# Editing a minibinder against a Parabacteroides XRE family regulator

Target, an XRE family transcriptional regulator from Parabacteroides (possibly one domain of it): MTTNLPPKNCRSWDDVQDELFGPKGTPQRDQLEKESEMFRISERLKLARKDAGLTQQELAEKVGLKRSDLSLIENGKMNISIDTLFDLFRAVGKQISFTIM

Starting design, a 91-residue minibinder: SKEELNVFDELQSKFIEILGDKETFEAIFDENGKIKDRLLLYLLFSNLVKSKGNSPTVGIVAYLMYKKLMASNSFEEVKENLEEVREILEQ

Predicted complex (target, then binder):
């Protein structure tokens, strides 16, 4: 009955992730963190496209991509060049910049 | 607790709303509603949880929801299994 509770030392989502996937610095956890970061950028693009009132087909046409490729991009499934990333965000009326920390 | 139930209700409602988006649904589920991309399902969930913060209440609720998500094989099971978290929290 008590197996539904998190381990005693899991006090935040960060603690839960350490328990489930291992601590940062291990190969599995580092890959998941990379995928999480790529997903966040892709999700921001999807939201910006919807805010601009564009379908995937309409945005893909504006930047010269197949709709199917845009779908992969928006779900974090396709590596794209920095140029393509800037073109996509510009096409939906956004400017992006990078912060290196 | 009431605090846990409130967090759960917000996360569940928003998560199901996100999964109901046609483009998102088609990326995660096949034509029969079976999960075809567990990583993307997890990333959507994890990103949503991160937006709610790092409190112990969020941690407890997210852990329970995660366990139910990993036991699910379809969109209908996701909805059914997540509702079981409410039952756990009401005890």
């Amino acid at each position: 009955m008590t197996t539904n509770l998190p381990p005693k030392n899991c006090r935040s989502w960060d603690d839960v992730q350490d328990e489930l996937f291992g601590p940062k610095g291990t190969p599995q956890r580092d890959q998941l963190e990379k995928e999480s970061e790529m997903f966040r950028i892709s999700e921001r693009l999807k939201l910006a496209r919807k805010d601009a009132g564009l379908t995937q087909q309409e945005l893909a046409e504006k930047v010269g991509l197949k709709r199917s490729d845009l779908s992969l991009i928006e779900n974090g499934k396709m590596n794209i060049s920095i140029d393509t990333l800037f073109d996509l965000f510009r096409a939906v009326g956004k400017q992006i910049s990078f912060t290196i920390m | 607790s009431k605090e846990e139930l409130n967090v759960f209700d917000e996360l569940q409602s928003k998560f199901i709303e996100i999964l109901g988006d046609k483009e998102t649904f088609e990326a995660i589920f096949d034509e029969n509603g079976k999960i075809k991309d567990r990583l993307l399902l997890y990333l959507l969930f994890s990103n949503l949880v991160k937006s709610k913060g790092n409190s112990p209440t969020v941690g407890i609720v997210a852990y329970l929801m995660y366990k139910k998500l990993m036991a699910s094989n379809s969109f209908e099971e996701v909805k059914e299994n997540l509702e079981e978290v409410r039952e756990i929290l009401e005890q």

The binder's third and fourth helices lie against a largely hydrophobic target surface that includes Trp13, Leu20, Phe21, Leu32 and Phe39. Its second helix and nearby loops reach the target's Lys46, Arg49, Lys50 and Lys77. Every structure and binding outcome here comes from prediction, and nothing has been measured.

## Candidate 1

E23S changes a helix 2 glutamate that forms salt bridges with the target's Arg49 and Lys50 and rests against its Gln56. Predicted affinity falls sharply, and the complex cannot be modelled reliably. Serine is short and neutral, so it probably leaves this basic patch without a partner. The starting design remains the running best.

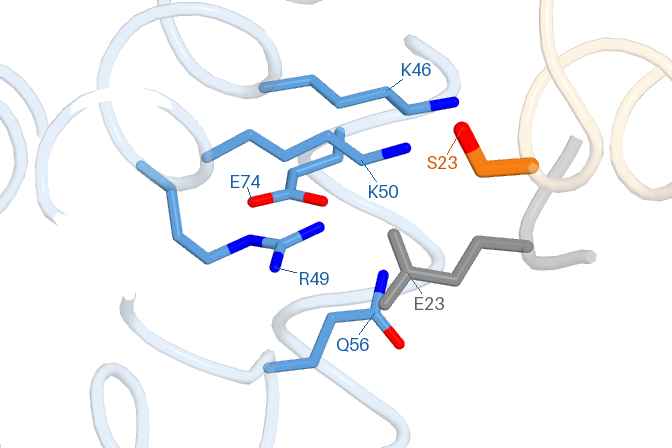
E23S laid onto the earlier design's pose near target Arg49, Lys50 and Gln56, with the old side chain gray, the new one orange and target residues blue. Throughout, dashed lines are the polar contacts of just the one model drawn; the text follows the consensus of the predictions, so the two can differ.

## Candidate 2

L43P replaces a helix 3 leucine lying against the target's Ser36 and Phe39. The result is a large fall in predicted affinity, with no dependable pose. Proline lacks a backbone NH and likely distorts the helix while also removing hydrophobic contact. Leu43 stays.

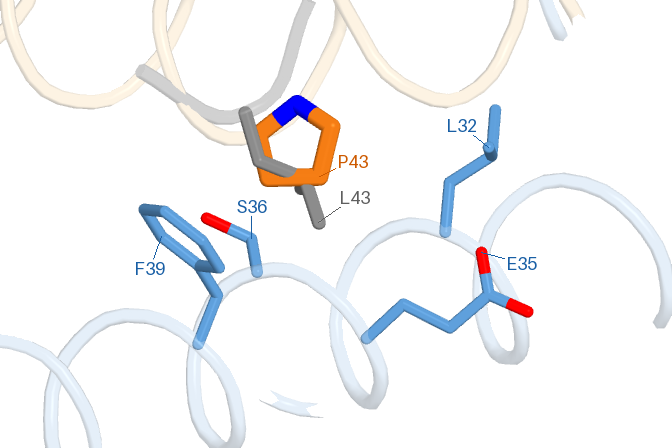
L43P beside target Leu32, Glu35, Ser36 and Phe39.

## Candidate 3

D37E lengthens a loop aspartate that pairs with the target's Lys77. Predicted affinity falls steeply, so Asp37 is kept. The salt bridge survives, and small contact shifts around binder Glu23 and Asn54 hardly explain the loss. Perhaps the loop accommodates only the shorter acid.

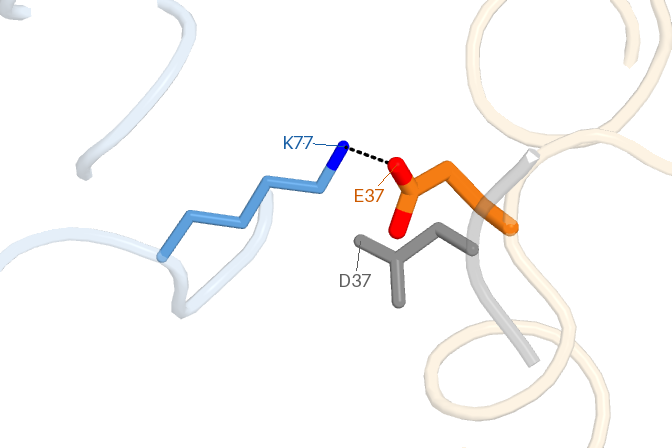
D37E with target Lys77.

## Candidate 4

S46D alters a helix 3 serine that touches and hydrogen-bonds to the target's Trp13. Predicted affinity rises, and this becomes the running best. Asp46 hydrogen-bonds to target Trp13, Gln17 and Ser36, probably because a compact carboxylate can accept from several donors at once. Nearby, binder Lys50 gains a salt bridge with target Glu33 and Asn47 a hydrogen bond to target Arg40, although helix 4 loses some packing near the target's N-terminus.

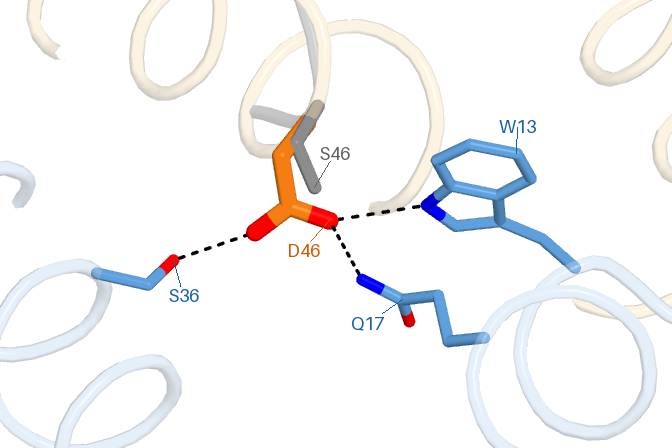
S46D among target Trp13, Gln17 and Ser36.

## Candidate 5

Y42H, L44M, D46L and V49S all lie in helix 3. Tyr42 contacts the target's Trp13, Gln17, Phe21 and Leu32, Leu44 its Phe39, and Val49 its Trp13, while Asp46 makes the hydrogen bonds just described. Predicted affinity falls heavily, no credible pose emerges, and the edits are dropped. Losing hydrophobic cover and polar bonds together is a plausible cause, but the contributions cannot be separated.

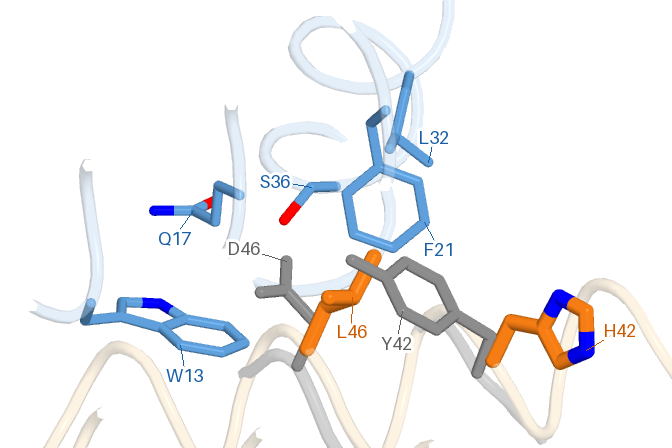
Y42H and D46L near target Trp13, Gln17, Phe21, Leu32 and Ser36.

## Candidate 6

This candidate combines D37S, L40V, K50E and I60T. Asp37 pairs with target Lys77, Leu40 lies on target Phe39 and Asn75, Lys50 meets target Trp13 and Glu33, and Ile60 grazes target Arg11. Predicted affinity falls far below the running best, which stands. Ser37 makes no lasting contact, Val40 loses Asn75, and Thr60 touches target Pro6. Glu50 pairs with target Arg40 instead, apparently too little to offset the losses.

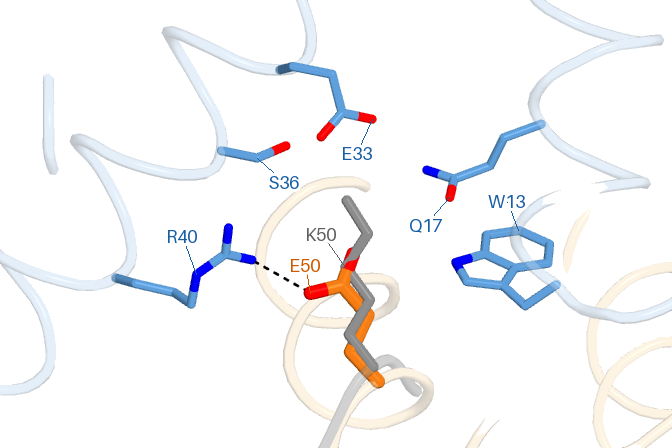
K50E near target Trp13, Glu33 and Arg40.

## Candidate 7

Here the edits are L43I, D46T, N54G and A62W. Leu43 contacts the target's Glu35, Ser36 and Phe39, loop residue Asn54 bonds to its Ser12 and Asp14, and both Asp46 and Ala62 meet its Trp13. A large fall in predicted affinity follows, without a trustworthy pose, and none is kept. Tryptophan may crowd the space alanine filled, though lost hydrogen bonds could equally be responsible.

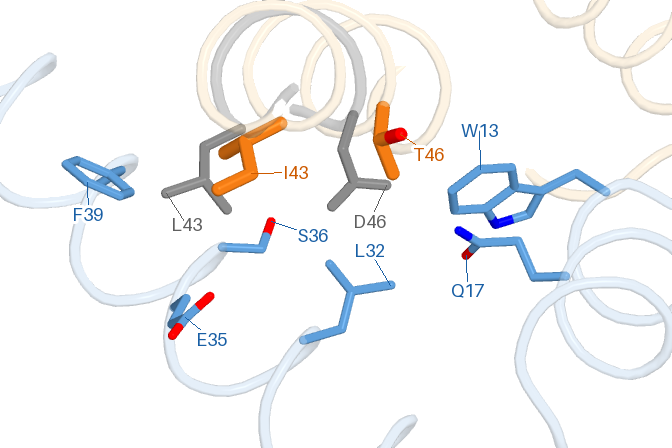
L43I and D46T near target Trp13, Gln17, Ser36 and Phe39.

## Candidate 8

L39Y, Y42L, D46V and N54Q change a leucine that only brushes target Leu32 and Glu35, along with the tyrosine, aspartate and asparagine that surround target Trp13. Predicted affinity falls, leaving the running best in place. Tyr39 gains packing and a hydrogen bond to Glu35, and Gln54 bonds to the target backbone. However, Leu42 keeps only target Phe21 and Val46 makes no hydrogen bonds, losses that probably outweigh the gains.

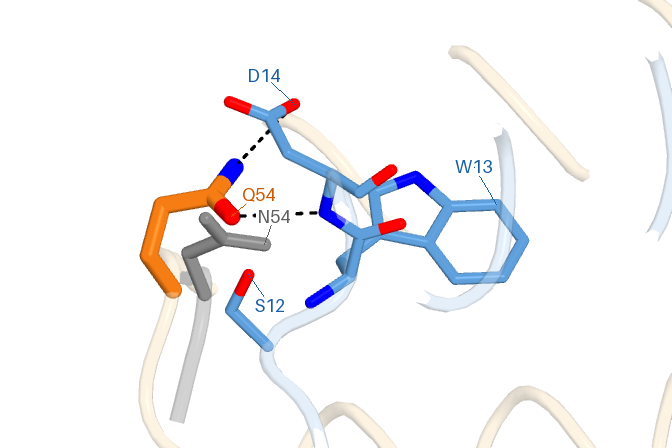
N54Q beside target Ser12, Trp13 and Asp14.

## Candidate 9

E23F, D37E, L39M and Y42F alter the acids facing target Arg49, Lys50 and Lys77, the lightly engaged Leu39, and the tyrosine bonded to target Gln17. Predicted affinity falls a long way, and the set is discarded. Met39 and Phe42 both reach target Phe21, but the Gln17 bond goes and Phe23 forms no salt bridges. Glu37 still pairs with Lys77, yet it was costly alone and may be again.

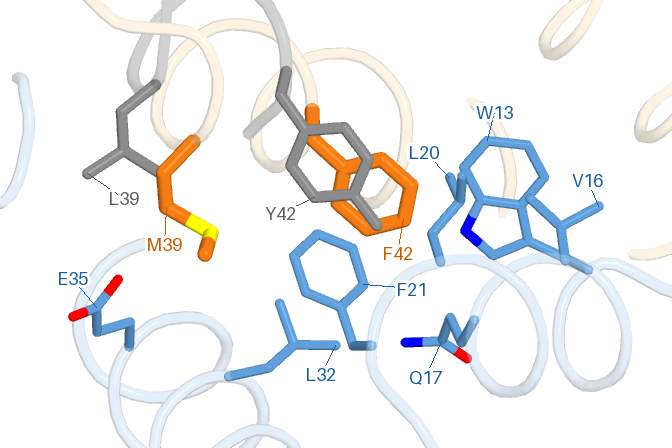
Y42F and L39M near target Trp13, Leu20, Phe21 and Leu32.

## Candidate 10

K50R swaps the binder lysine that lies on target Trp13 and pairs with target Glu33. Predicted affinity holds about level, and Lys50 is retained. Arginine keeps the salt bridge and bonds to target Gln17, but it leaves Trp13 and approaches the like-charged target Arg40. These effects may cancel.

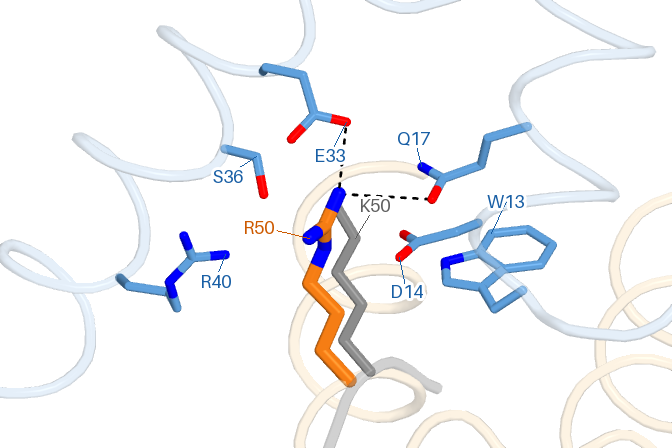
K50R among target Trp13, Gln17, Glu33 and Arg40.

## Candidate 11

D46K reverses the charge of the residue bonded to target Trp13, Gln17 and Ser36. Predicted affinity falls sharply, so Asp46 stays. Lys46 keeps only the Gln17 hydrogen bond and pairs with target Glu33, while binder Lys50 shifts from there to target Glu37. A long hydrogen-bond donor seems poorly suited to a spot where a short acceptor fits.

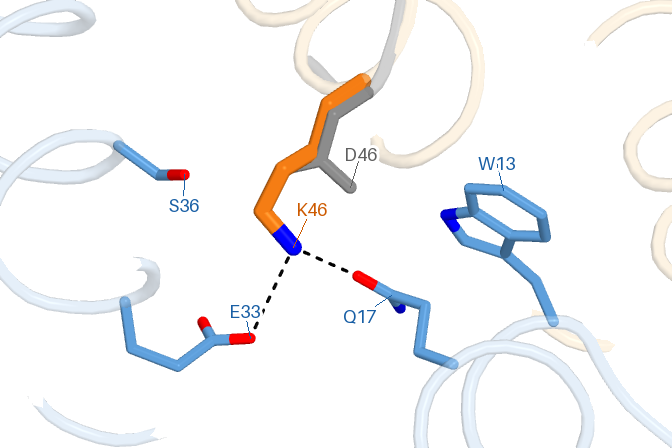
D46K with target Trp13, Gln17, Glu33 and Ser36.

## Candidate 12

N6D, K34E, K52F and N73K change binder residues that have no persistent contact with the target. Predicted affinity is essentially unchanged, and the edits are not carried forward. The replacements make no lasting contacts either, which probably explains the tolerance.

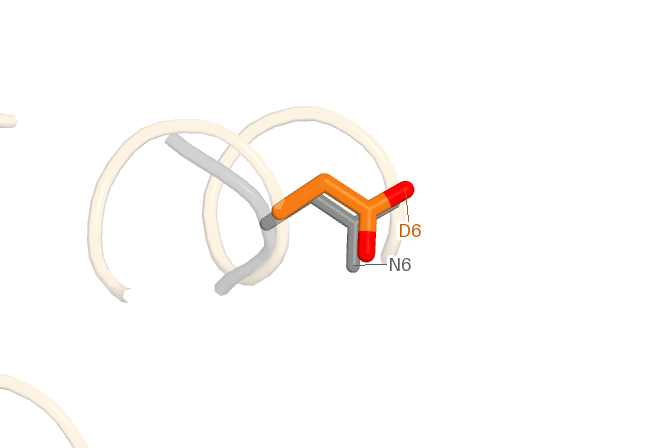
N6D, with no target residue close enough to draw.

## Candidate 13

The edits are F25Y, L44Q, I60E and Y66F. Phe25 has no stable target contact, Leu44 lies on target Phe39, Ile60 skims target Arg11, and Tyr66 sits against target Trp13, Leu20 and Phe21. Predicted affinity rises, and all four enter the running best. Gln44 keeps Phe39 and adds a hydrogen bond to target Glu43. Glu60 forms a salt bridge with Arg11 and leans on target Lys8. Phe66 preserves the hydrophobic packing, and Tyr25 stays out of contact. The new polar pairings are a likely source of the gain, though no edit is tested alone.

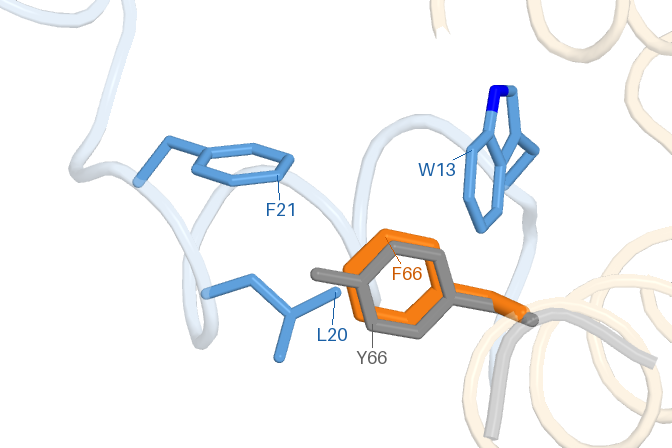
Y66F against target Trp13, Leu20 and Phe21.

## Candidate 14

E23N, A27L, L43I and Q44F change the glutamate at the basic patch, an alanine touching target Asn75, and the neighbours on target Phe39. There is a steep fall in predicted affinity, and the running best stands. Leu27 still touches Asn75, but Asn23 disengages, Ile43 loses target Glu35 and Ser36, and Phe44 cannot hydrogen-bond to target Glu43. The missing salt bridges are a reasonable suspect, given E23S.

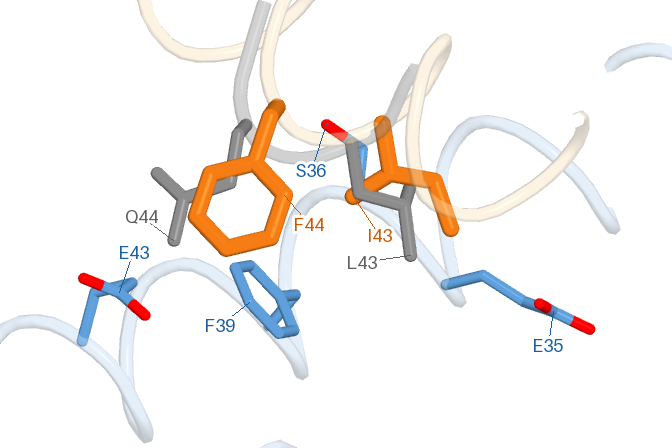
L43I and Q44F near target Glu35, Ser36, Phe39 and Glu43.

## Candidate 15

E23W puts a large aromatic in place of the glutamate paired with target Arg49 and Lys50. Predicted affinity falls, though less drastically than with serine, and Glu23 is kept. Trp23 rests against target Gln56 and Arg67, so packing may partly compensate for the lost charge pairing.

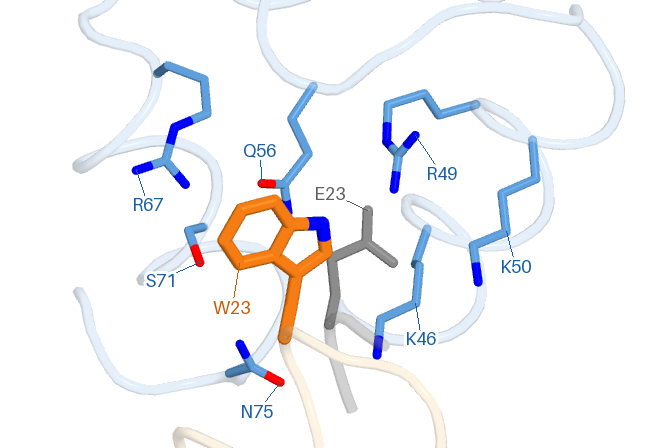
E23W near target Arg49, Lys50, Gln56 and Arg67.

## Candidate 16

L39K replaces the leucine that grazes target Leu32 and Glu35. Predicted affinity barely moves, and Leu39 remains. Lys39 does form a salt bridge with Glu35, but a pair at the interface edge may gain little over contact with water.

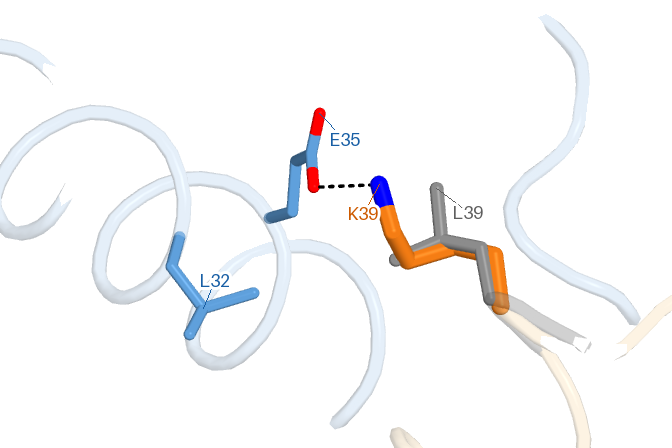
L39K beside target Leu32 and Glu35.

## Candidate 17

This candidate carries Y42M, L43F, D46V and Y63L. Tyr42 contacts the target's Gln17, Phe21 and Leu32, Leu43 its Glu35, Ser36 and Phe39, Asp46 its Trp13, Gln17 and Ser36, and Tyr63 its Leu5 and Val16. Predicted affinity falls substantially, and the edits are set aside. Phe43 adds Leu32 and Leu63 trades Leu5 for target Leu20, but Met42 keeps only Phe21 and Val46 makes no hydrogen bonds. Binder Phe45 and Lys50 also leave Trp13, suggesting that this whole region loosens.

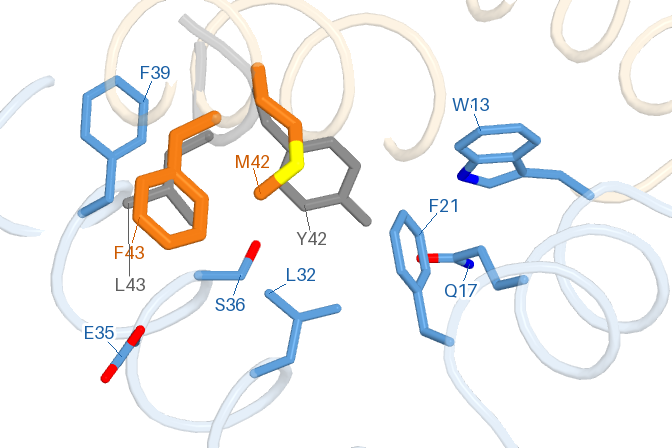
L43F and Y42M near target Phe21, Leu32, Ser36 and Phe39.

## The best design

Candidate 13 is best overall, carrying F25Y, L44Q, S46D, I60E and Y66F. Its interface is modelled with confidence, and its predicted affinity is far above the starting design's.

Final sequence: SKEELNVFDELQSKFIEILGDKETYEAIFDENGKIKDRLLLYLQFDNLVKSKGNSPTVGEVAYLMFKKLMASNSFEEVKENLEEVREILEQ

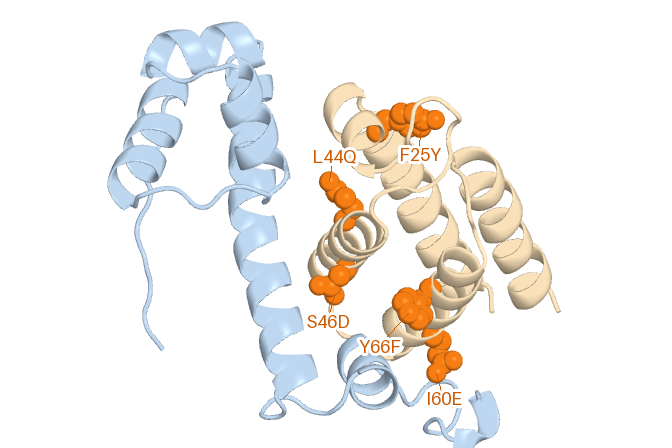
The final complex, with the target pale blue, the binder pale orange and side chains that differ from the start as orange spheres.

## What this target wants

The predictions favor short, well-placed polar groups within a hydrophobic face. Single edits give the clearest support to binder Asp46 among target Trp13, Gln17 and Ser36, Glu23 against target Arg49 and Lys50, and aspartate rather than glutamate at 37 beside target Lys77. Binder position 50 accepts lysine or arginine opposite target Glu33.

In the favored model, binder Leu40 and Leu43 cover target Phe39, while Tyr42, Phe45, Val49, Ala62 and Phe66 cover the patch around target Trp13 and Phe21. Binder Gln44 and Glu60 add polar pairings with target Glu43 and Arg11. Evidence for most of these choices comes only from contacts or combined edits.

The predictions argue against neutralizing binder position 23, lengthening 37, putting proline at 43 or placing lysine at 46. Every combination that replaces Asp46 or Tyr42 also fares worse. An extra salt bridge from position 39, or the tested set of edits away from the interface, brings no predicted benefit.